Interviewer: A tryptophan stands out among the strand residues at this site, on a cupin domain-containing (S)-ureidoglycine aminohydrolase from Gammaproteobacteria. We start from a 72-residue minibinder.

The target is: MAQNIDSILNFAKLDTAIERYKLDTEKVLMGDPEQELQNHYSSDCEQFHAGVWQGDIGTWKVSYSEHEYCEILAGASKVTDKNGHSITVKTGDRFVIPAGFEGTWEVLDNCRKVYVIFESNAQ

The starting binder is: RLLIEYMNELLARIARELGKGSRLYRDTARAIPVARRRMRESGSSGIAVRAVARLNRGQRELERVLAEIANR

Computed backbone of the complex, before any changes:
């Protein structure tokens, strides 16, 4: 499949639908957060994705089967591992959550992030 | 739109347009429970992203098939 300039996706020029969802109640520790996605790109094999996520104030359990690069565009969040150790991420921070991470994600101030996600289809 | 509603609406549209016997219907109907289970188990944004990606693929395939039929 040939690729050219028209194949390049500029998020600013896309009209990607906003998908909203909530987590199962058993995952939510605090609040009643809603999350939003604009998934701008997925590879044909569905292993690689890029887009924008936004979450409301709340805290929930996470278990990552995927590697996720994050860049915080607005707001702040706190990520805590199973040992109770945390980091706070805020606007301008760039980080990777590696596959296998388990813990909690807490939105401290409505948080918006760019993501790049990889997860192998081999299960 | 709500992701759960998207799941239901896409599946219903494929049934209307191509029938429940179509390969696209069967593939989509099988994928939705898997996506929902993974979302329940993970909590990560990445699993929701994959659910959205799968639905978007199904929708693009539906539109492609419908365009092909219209061009006959």

What kind of evidence do we have?

Designer: Every structure and outcome here is a computed prediction, untested by experiment.

Interviewer: Does the binder swap N56Q gain or lose affinity?

Designer: It gains a great deal, by prediction. On helix 3, N56 only grazes target E19, while Q56 hydrogen-bonds to target N39, including its backbone. The extra reach probably helps, though the pose also shifts, rearranging the binder's N-terminal contacts. This becomes the best design so far.

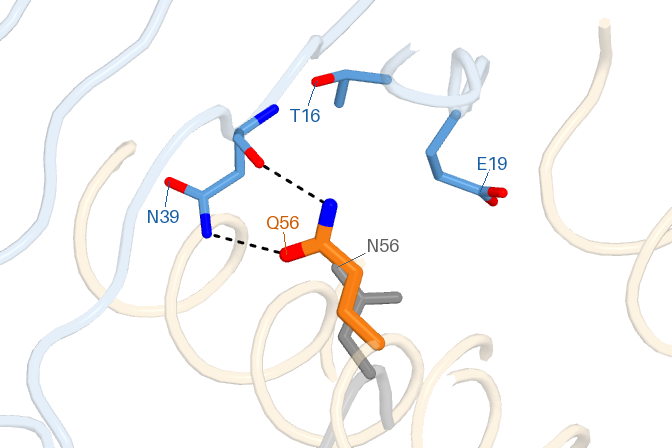
N56Q near target T16, E19 and N39, with the old side chain gray, the new one orange and target residues blue. In every panel, a dashed line is a polar contact in that particular model; a bond that most other predictions lack is treated as absent in the text.

Interviewer: How does S45G alter the interaction?

Designer: The predicted interaction is greatly diminished. S45, in the loop before helix 3, hydrogen-bonds to target E68. Glycine loses that bond and the pose shifts. It may leave the spot too empty or the loop too flexible.

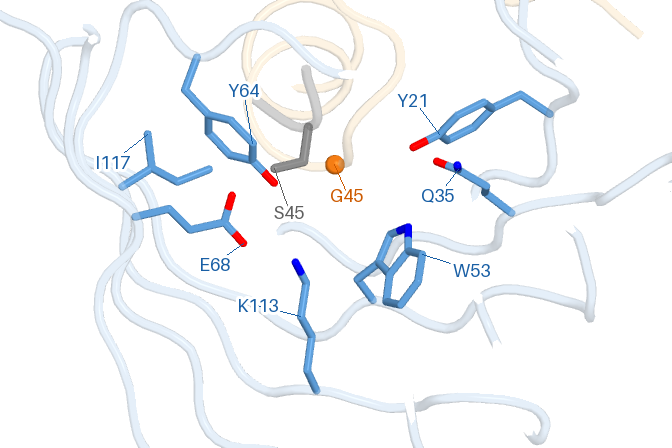
S45G with target W53, Y64, E68, K113 and I117.

Interviewer: Is R36H/Q56A/R57N a stronger binder than the best design so far?

Designer: No, it is predicted to be far weaker. H36 on helix 2 gains a hydrogen bond to target E19, but A56 loses the bonds to target N39, and N57 gives up a salt bridge to target E46. I suspect position 56, though the swaps come together.

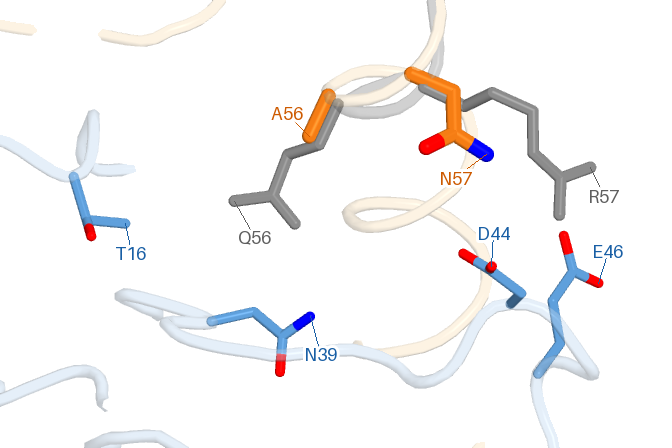
Q56A and R57N with target T16, N39, D44 and E46.

Interviewer: What happens to affinity with R57H alone?

Designer: Predicted affinity is about the same. Histidine makes no lasting target contact, so the salt bridge to target E46 looks dispensable. R57 stays.

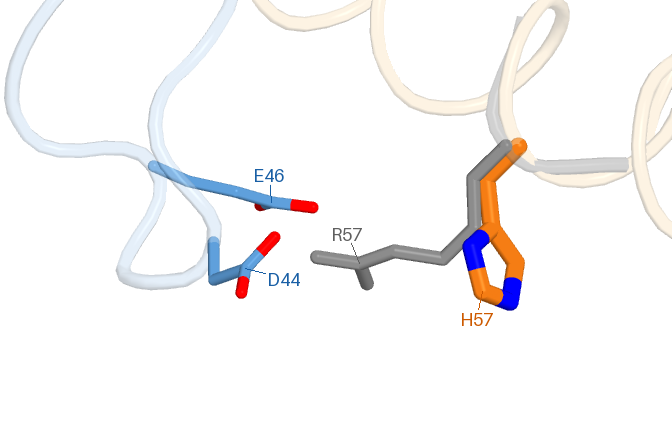
R57H beside target D44 and E46.

Interviewer: What does R36H/R40H/V49R do to the interaction?

Designer: It diminishes it in the model. H36 again bonds to target E19, while H40 keeps a backbone bond to target D24 but loses the salt bridge. On helix 3, R49 keeps valine's contacts with target L37, H49, Y115 and I117 and adds a hydrogen bond to Y115. A charge may be costly in that largely nonpolar patch, but its effect isn't isolated.

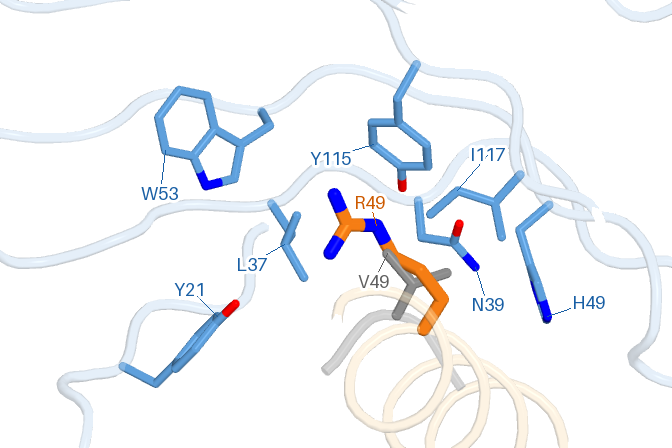
V49R among target L37, H49, Y115 and I117.

Interviewer: Does A48P bind more strongly?

Designer: No, far more weakly, by prediction. Both residues touch target Y21, but the pose shifts and the binder's N-terminus loses contacts with target A17 and I18. Proline may distort this early part of helix 3 or fit poorly against the ring.

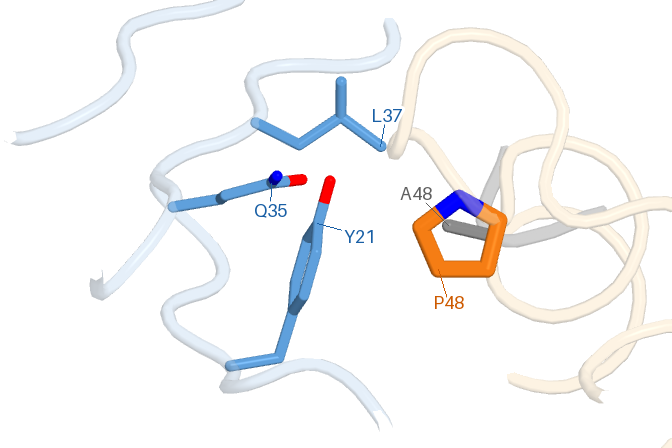
A48P with target Y21, Q35 and L37.

Interviewer: Does S42L gain or lose affinity?

Designer: It loses predicted affinity. The binder's loop residue S42 lies at the fringe of target Y21, L23 and K27, and leucine only brushes L23. The added bulk apparently finds nothing to fill, though such faint contacts explain little.

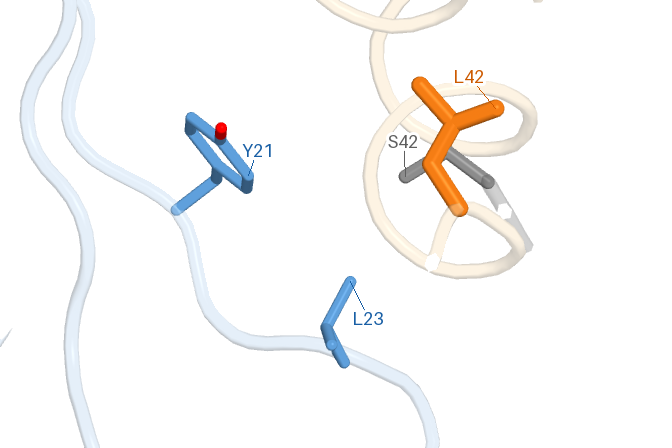
S42L near target Y21 and L23.

Interviewer: How does L2F affect the interaction?

Designer: The modelled interaction is essentially unaltered. Either side chain in this N-terminal loop lies against target I18 and R20, so a ring seems to offer little extra. L2 stays.

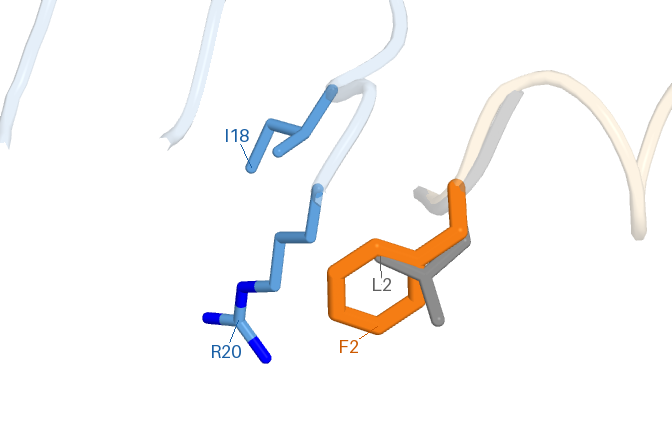
L2F against target I18 and R20.

Interviewer: Is R1F/S42E/Q56L stronger?

Designer: No, it is predicted to be weaker. F1 trades a salt bridge with target D15 for nonpolar contact with D15 and A17, and E42 only skims target L23. L56 touches target N39 but cannot hydrogen-bond through its side chain. Any of these could contribute.

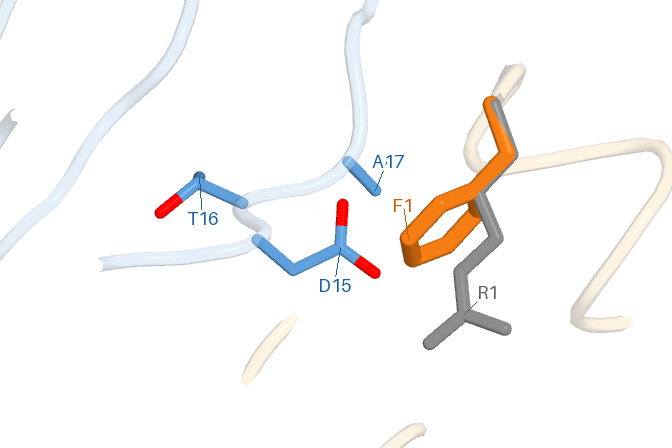
R1F beside target D15, T16 and A17.

Interviewer: Which way does V52G move affinity?

Designer: Down, in the prediction. V52 on helix 3 rests against target E19, and glycine loses that contact. Glycine also tends to destabilize helices, which may add to the cost.

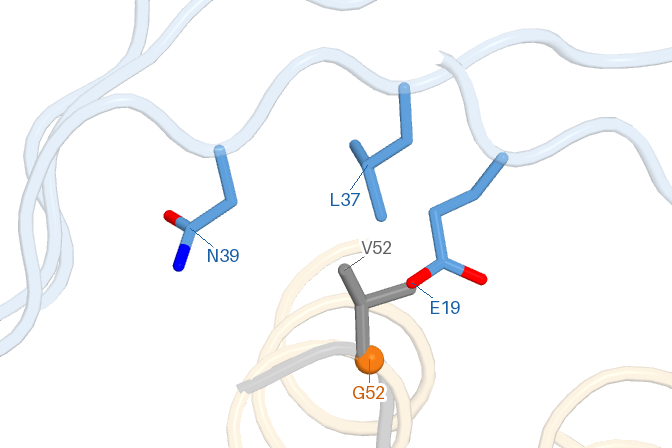
V52G with target E19, L37 and N39.

Interviewer: How does E41K change the interaction?

Designer: The computed interaction hardly changes. E41 on helix 2 sits near the like charge of target D24, and lysine turns that into a salt bridge. Water may screen the pair enough that it matters little. E41 stays.

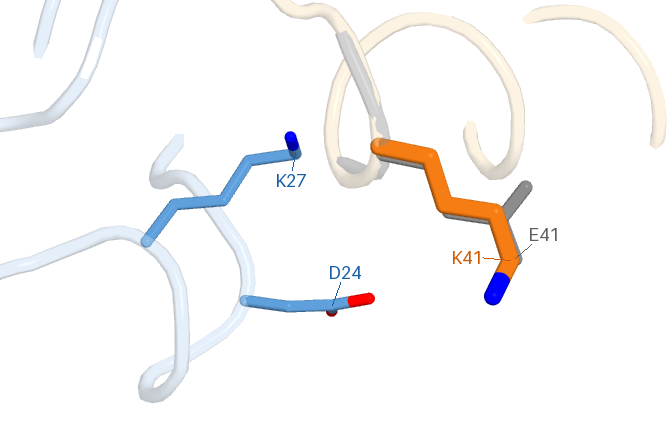
E41K near target D24 and K27.

Interviewer: Is R1L/L2I/G46A a stronger binder?

Designer: No, it is predicted to be equivalent. L1 loses the salt bridge to target D15 but touches A17 and keeps the backbone bond to I18. I2 holds target I18 but lets go of R20. A46, at the start of helix 3, keeps its backbone bond to target E66 and also leans on that residue. These positions seem tolerant, unless the effects cancel. None of the swaps is kept.

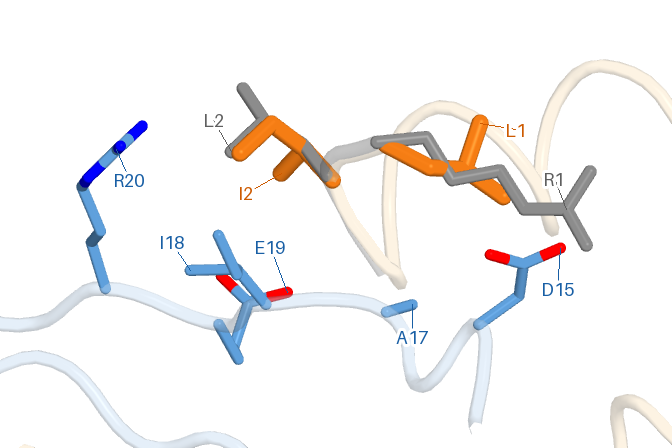
R1L and L2I along target D15, A17, I18, E19 and R20.

Interviewer: Does Q56R gain or lose affinity?

Designer: It is expected to lose affinity. Arginine touches target T16 and still bonds to the backbone of N39, but loses the bond to its side chain. Glutamine's amide, which both donates and accepts hydrogen bonds, seems the better match.

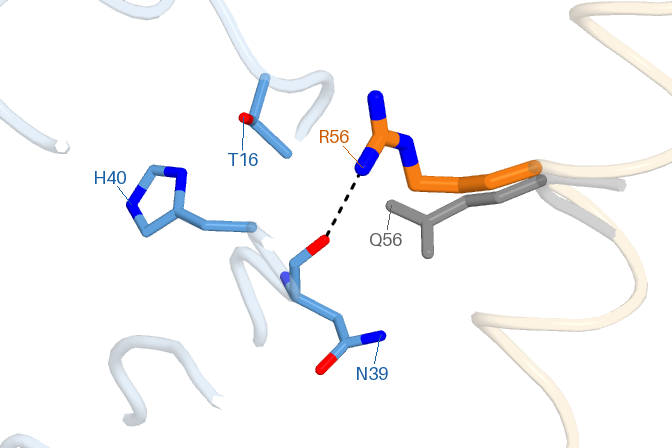
Q56R with target T16, N39 and H40.

Interviewer: What is the effect of A53K on the interaction?

Designer: It is diminished in the model. A53 on helix 3 lies just within reach of target N39, S42 and H49. Lysine touches target S42 and forms a salt bridge with target E46, but binder R50 loses contact with target H49. Crowding is possible, though the contacts don't settle it.

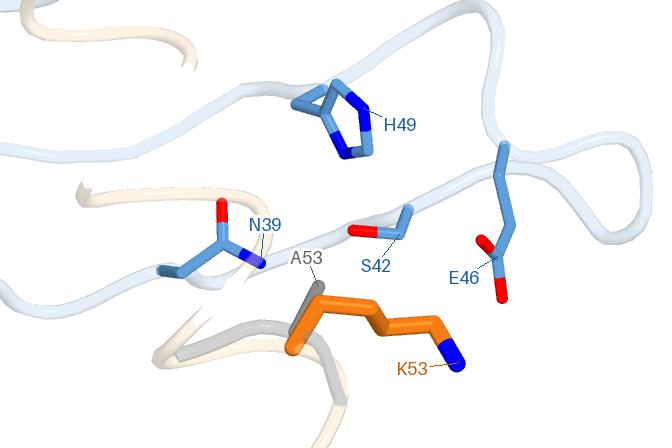
A53K among target N39, S42, E46 and H49.

Interviewer: Is A48M stronger than the best design so far?

Designer: No, far weaker by prediction. Methionine still meets target Y21, but binder M39 loses its own contact with that ring. Together with the proline result, this suggests a tight space suited to alanine.

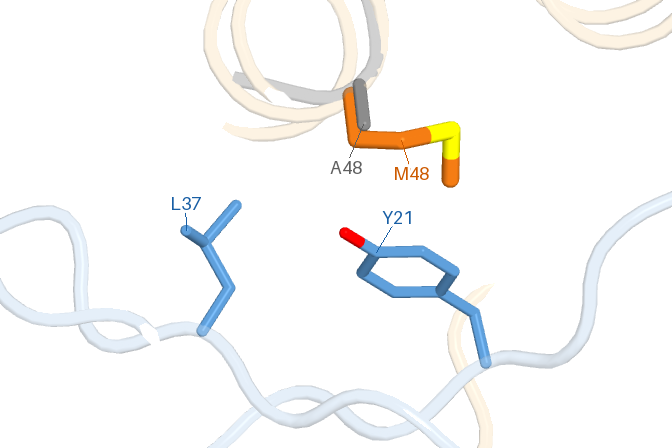
A48M beside target Y21 and L37.

Interviewer: Does S42A/S45L/I47E gain or lose affinity?

Designer: It gains predicted affinity. L45 gives up serine's hydrogen bond to target E68 and nestles among target L37, W53, E68, Y115 and I117. A42 stays peripheral, and position 47 on helix 3 has no lasting target contact before or after. Filling that largely hydrophobic pocket is the likeliest explanation, but leucine isn't tried alone. All three swaps join N56Q in the best design so far.

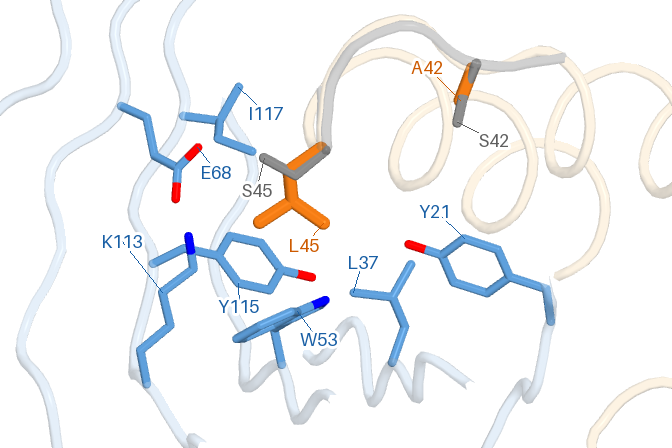
S45L and S42A with target L37, W53, E68, Y115 and I117.

Interviewer: How does R1I/L3V/R50K alter the interaction?

Designer: The predicted interaction is diminished. I1 and V3 keep their backbone bonds to target I18, but V3 no longer reaches target E19. On helix 3, K50 keeps the salt bridge to target E119 while losing arginine's hydrogen bonds to target N121 and the backbones of E46 and E119. Binder L45 also slips off target I117. The lost arginine network is a plausible cause, though it isn't isolated.

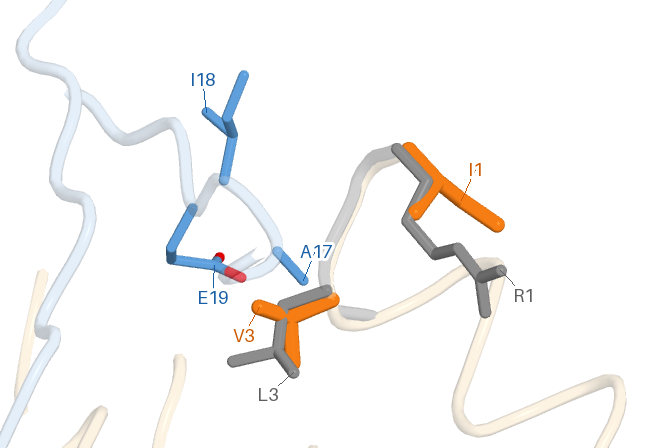
R1I and L3V along target A17, I18 and E19.

Interviewer: Does G46E bind more strongly?

Designer: No, more weakly in the model. Binder G46 bonds through its backbone to target E66. Glutamate loses that bond and puts a negative charge near target E66 and E119. Binder S44 also loses its bond to E66, and L45 its contact with target I117. Since alanine appears tolerated in combination, I infer trouble from charge and bulk.

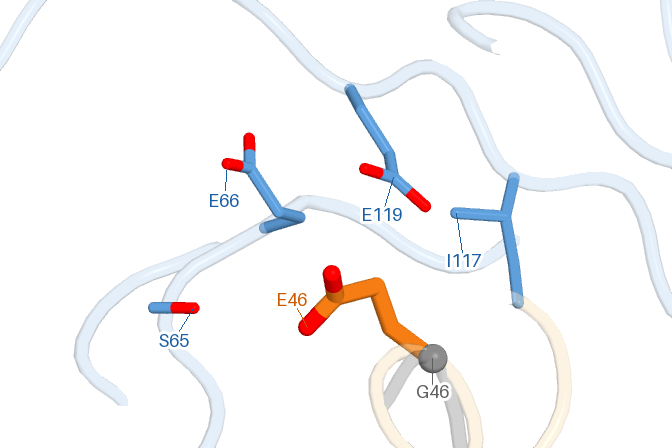
G46E with target S65, E66, I117 and E119.

Interviewer: Which design is best overall?

Designer: The one carrying S42A/S45L/I47E/N56Q. It is predicted to bind far better than the start, with a confidently modelled interface.

Its sequence is: RLLIEYMNELLARIARELGKGSRLYRDTARAIPVARRRMREAGSLGEAVRAVARLQRGQRELERVLAEIANR

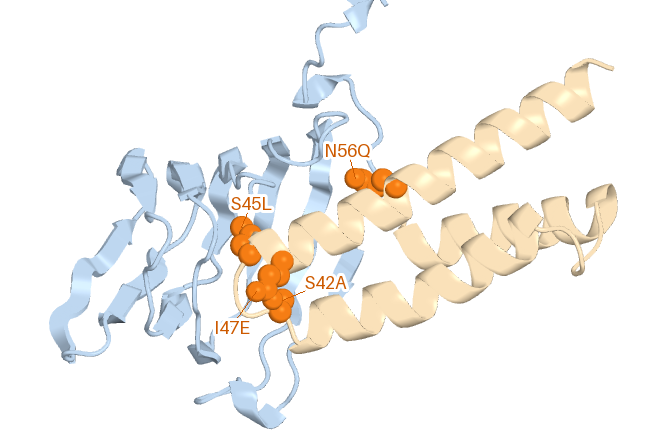
The final complex, with the target pale blue, the binder pale orange and side chains that differ from the start as orange spheres.

Interviewer: So what does this target want from a binder?

Designer: The predictions favor glutamine at binder position 56, hydrogen-bonding to target N39, and a nonpolar core of L45 and V49 against target L37, Y115 and I117, with L45 also reaching W53. They favor alanine at 48 beside target Y21, valine at 52 against target E19, and arginine at 50 by target E119. The evidence for 45, 49 and 50 rests partly on combined swaps. The binder's N-terminus bonds to the backbone of target I18 and accepts some side-chain variation.

They favor small residues at binder positions 42, 46 and 53, and salt bridges from 41 or 57 make little difference. The swaps they advise against are glycine at 45 or 52, proline or methionine at 48, arginine at 56, and a negative charge at 46 facing target E66 and E119.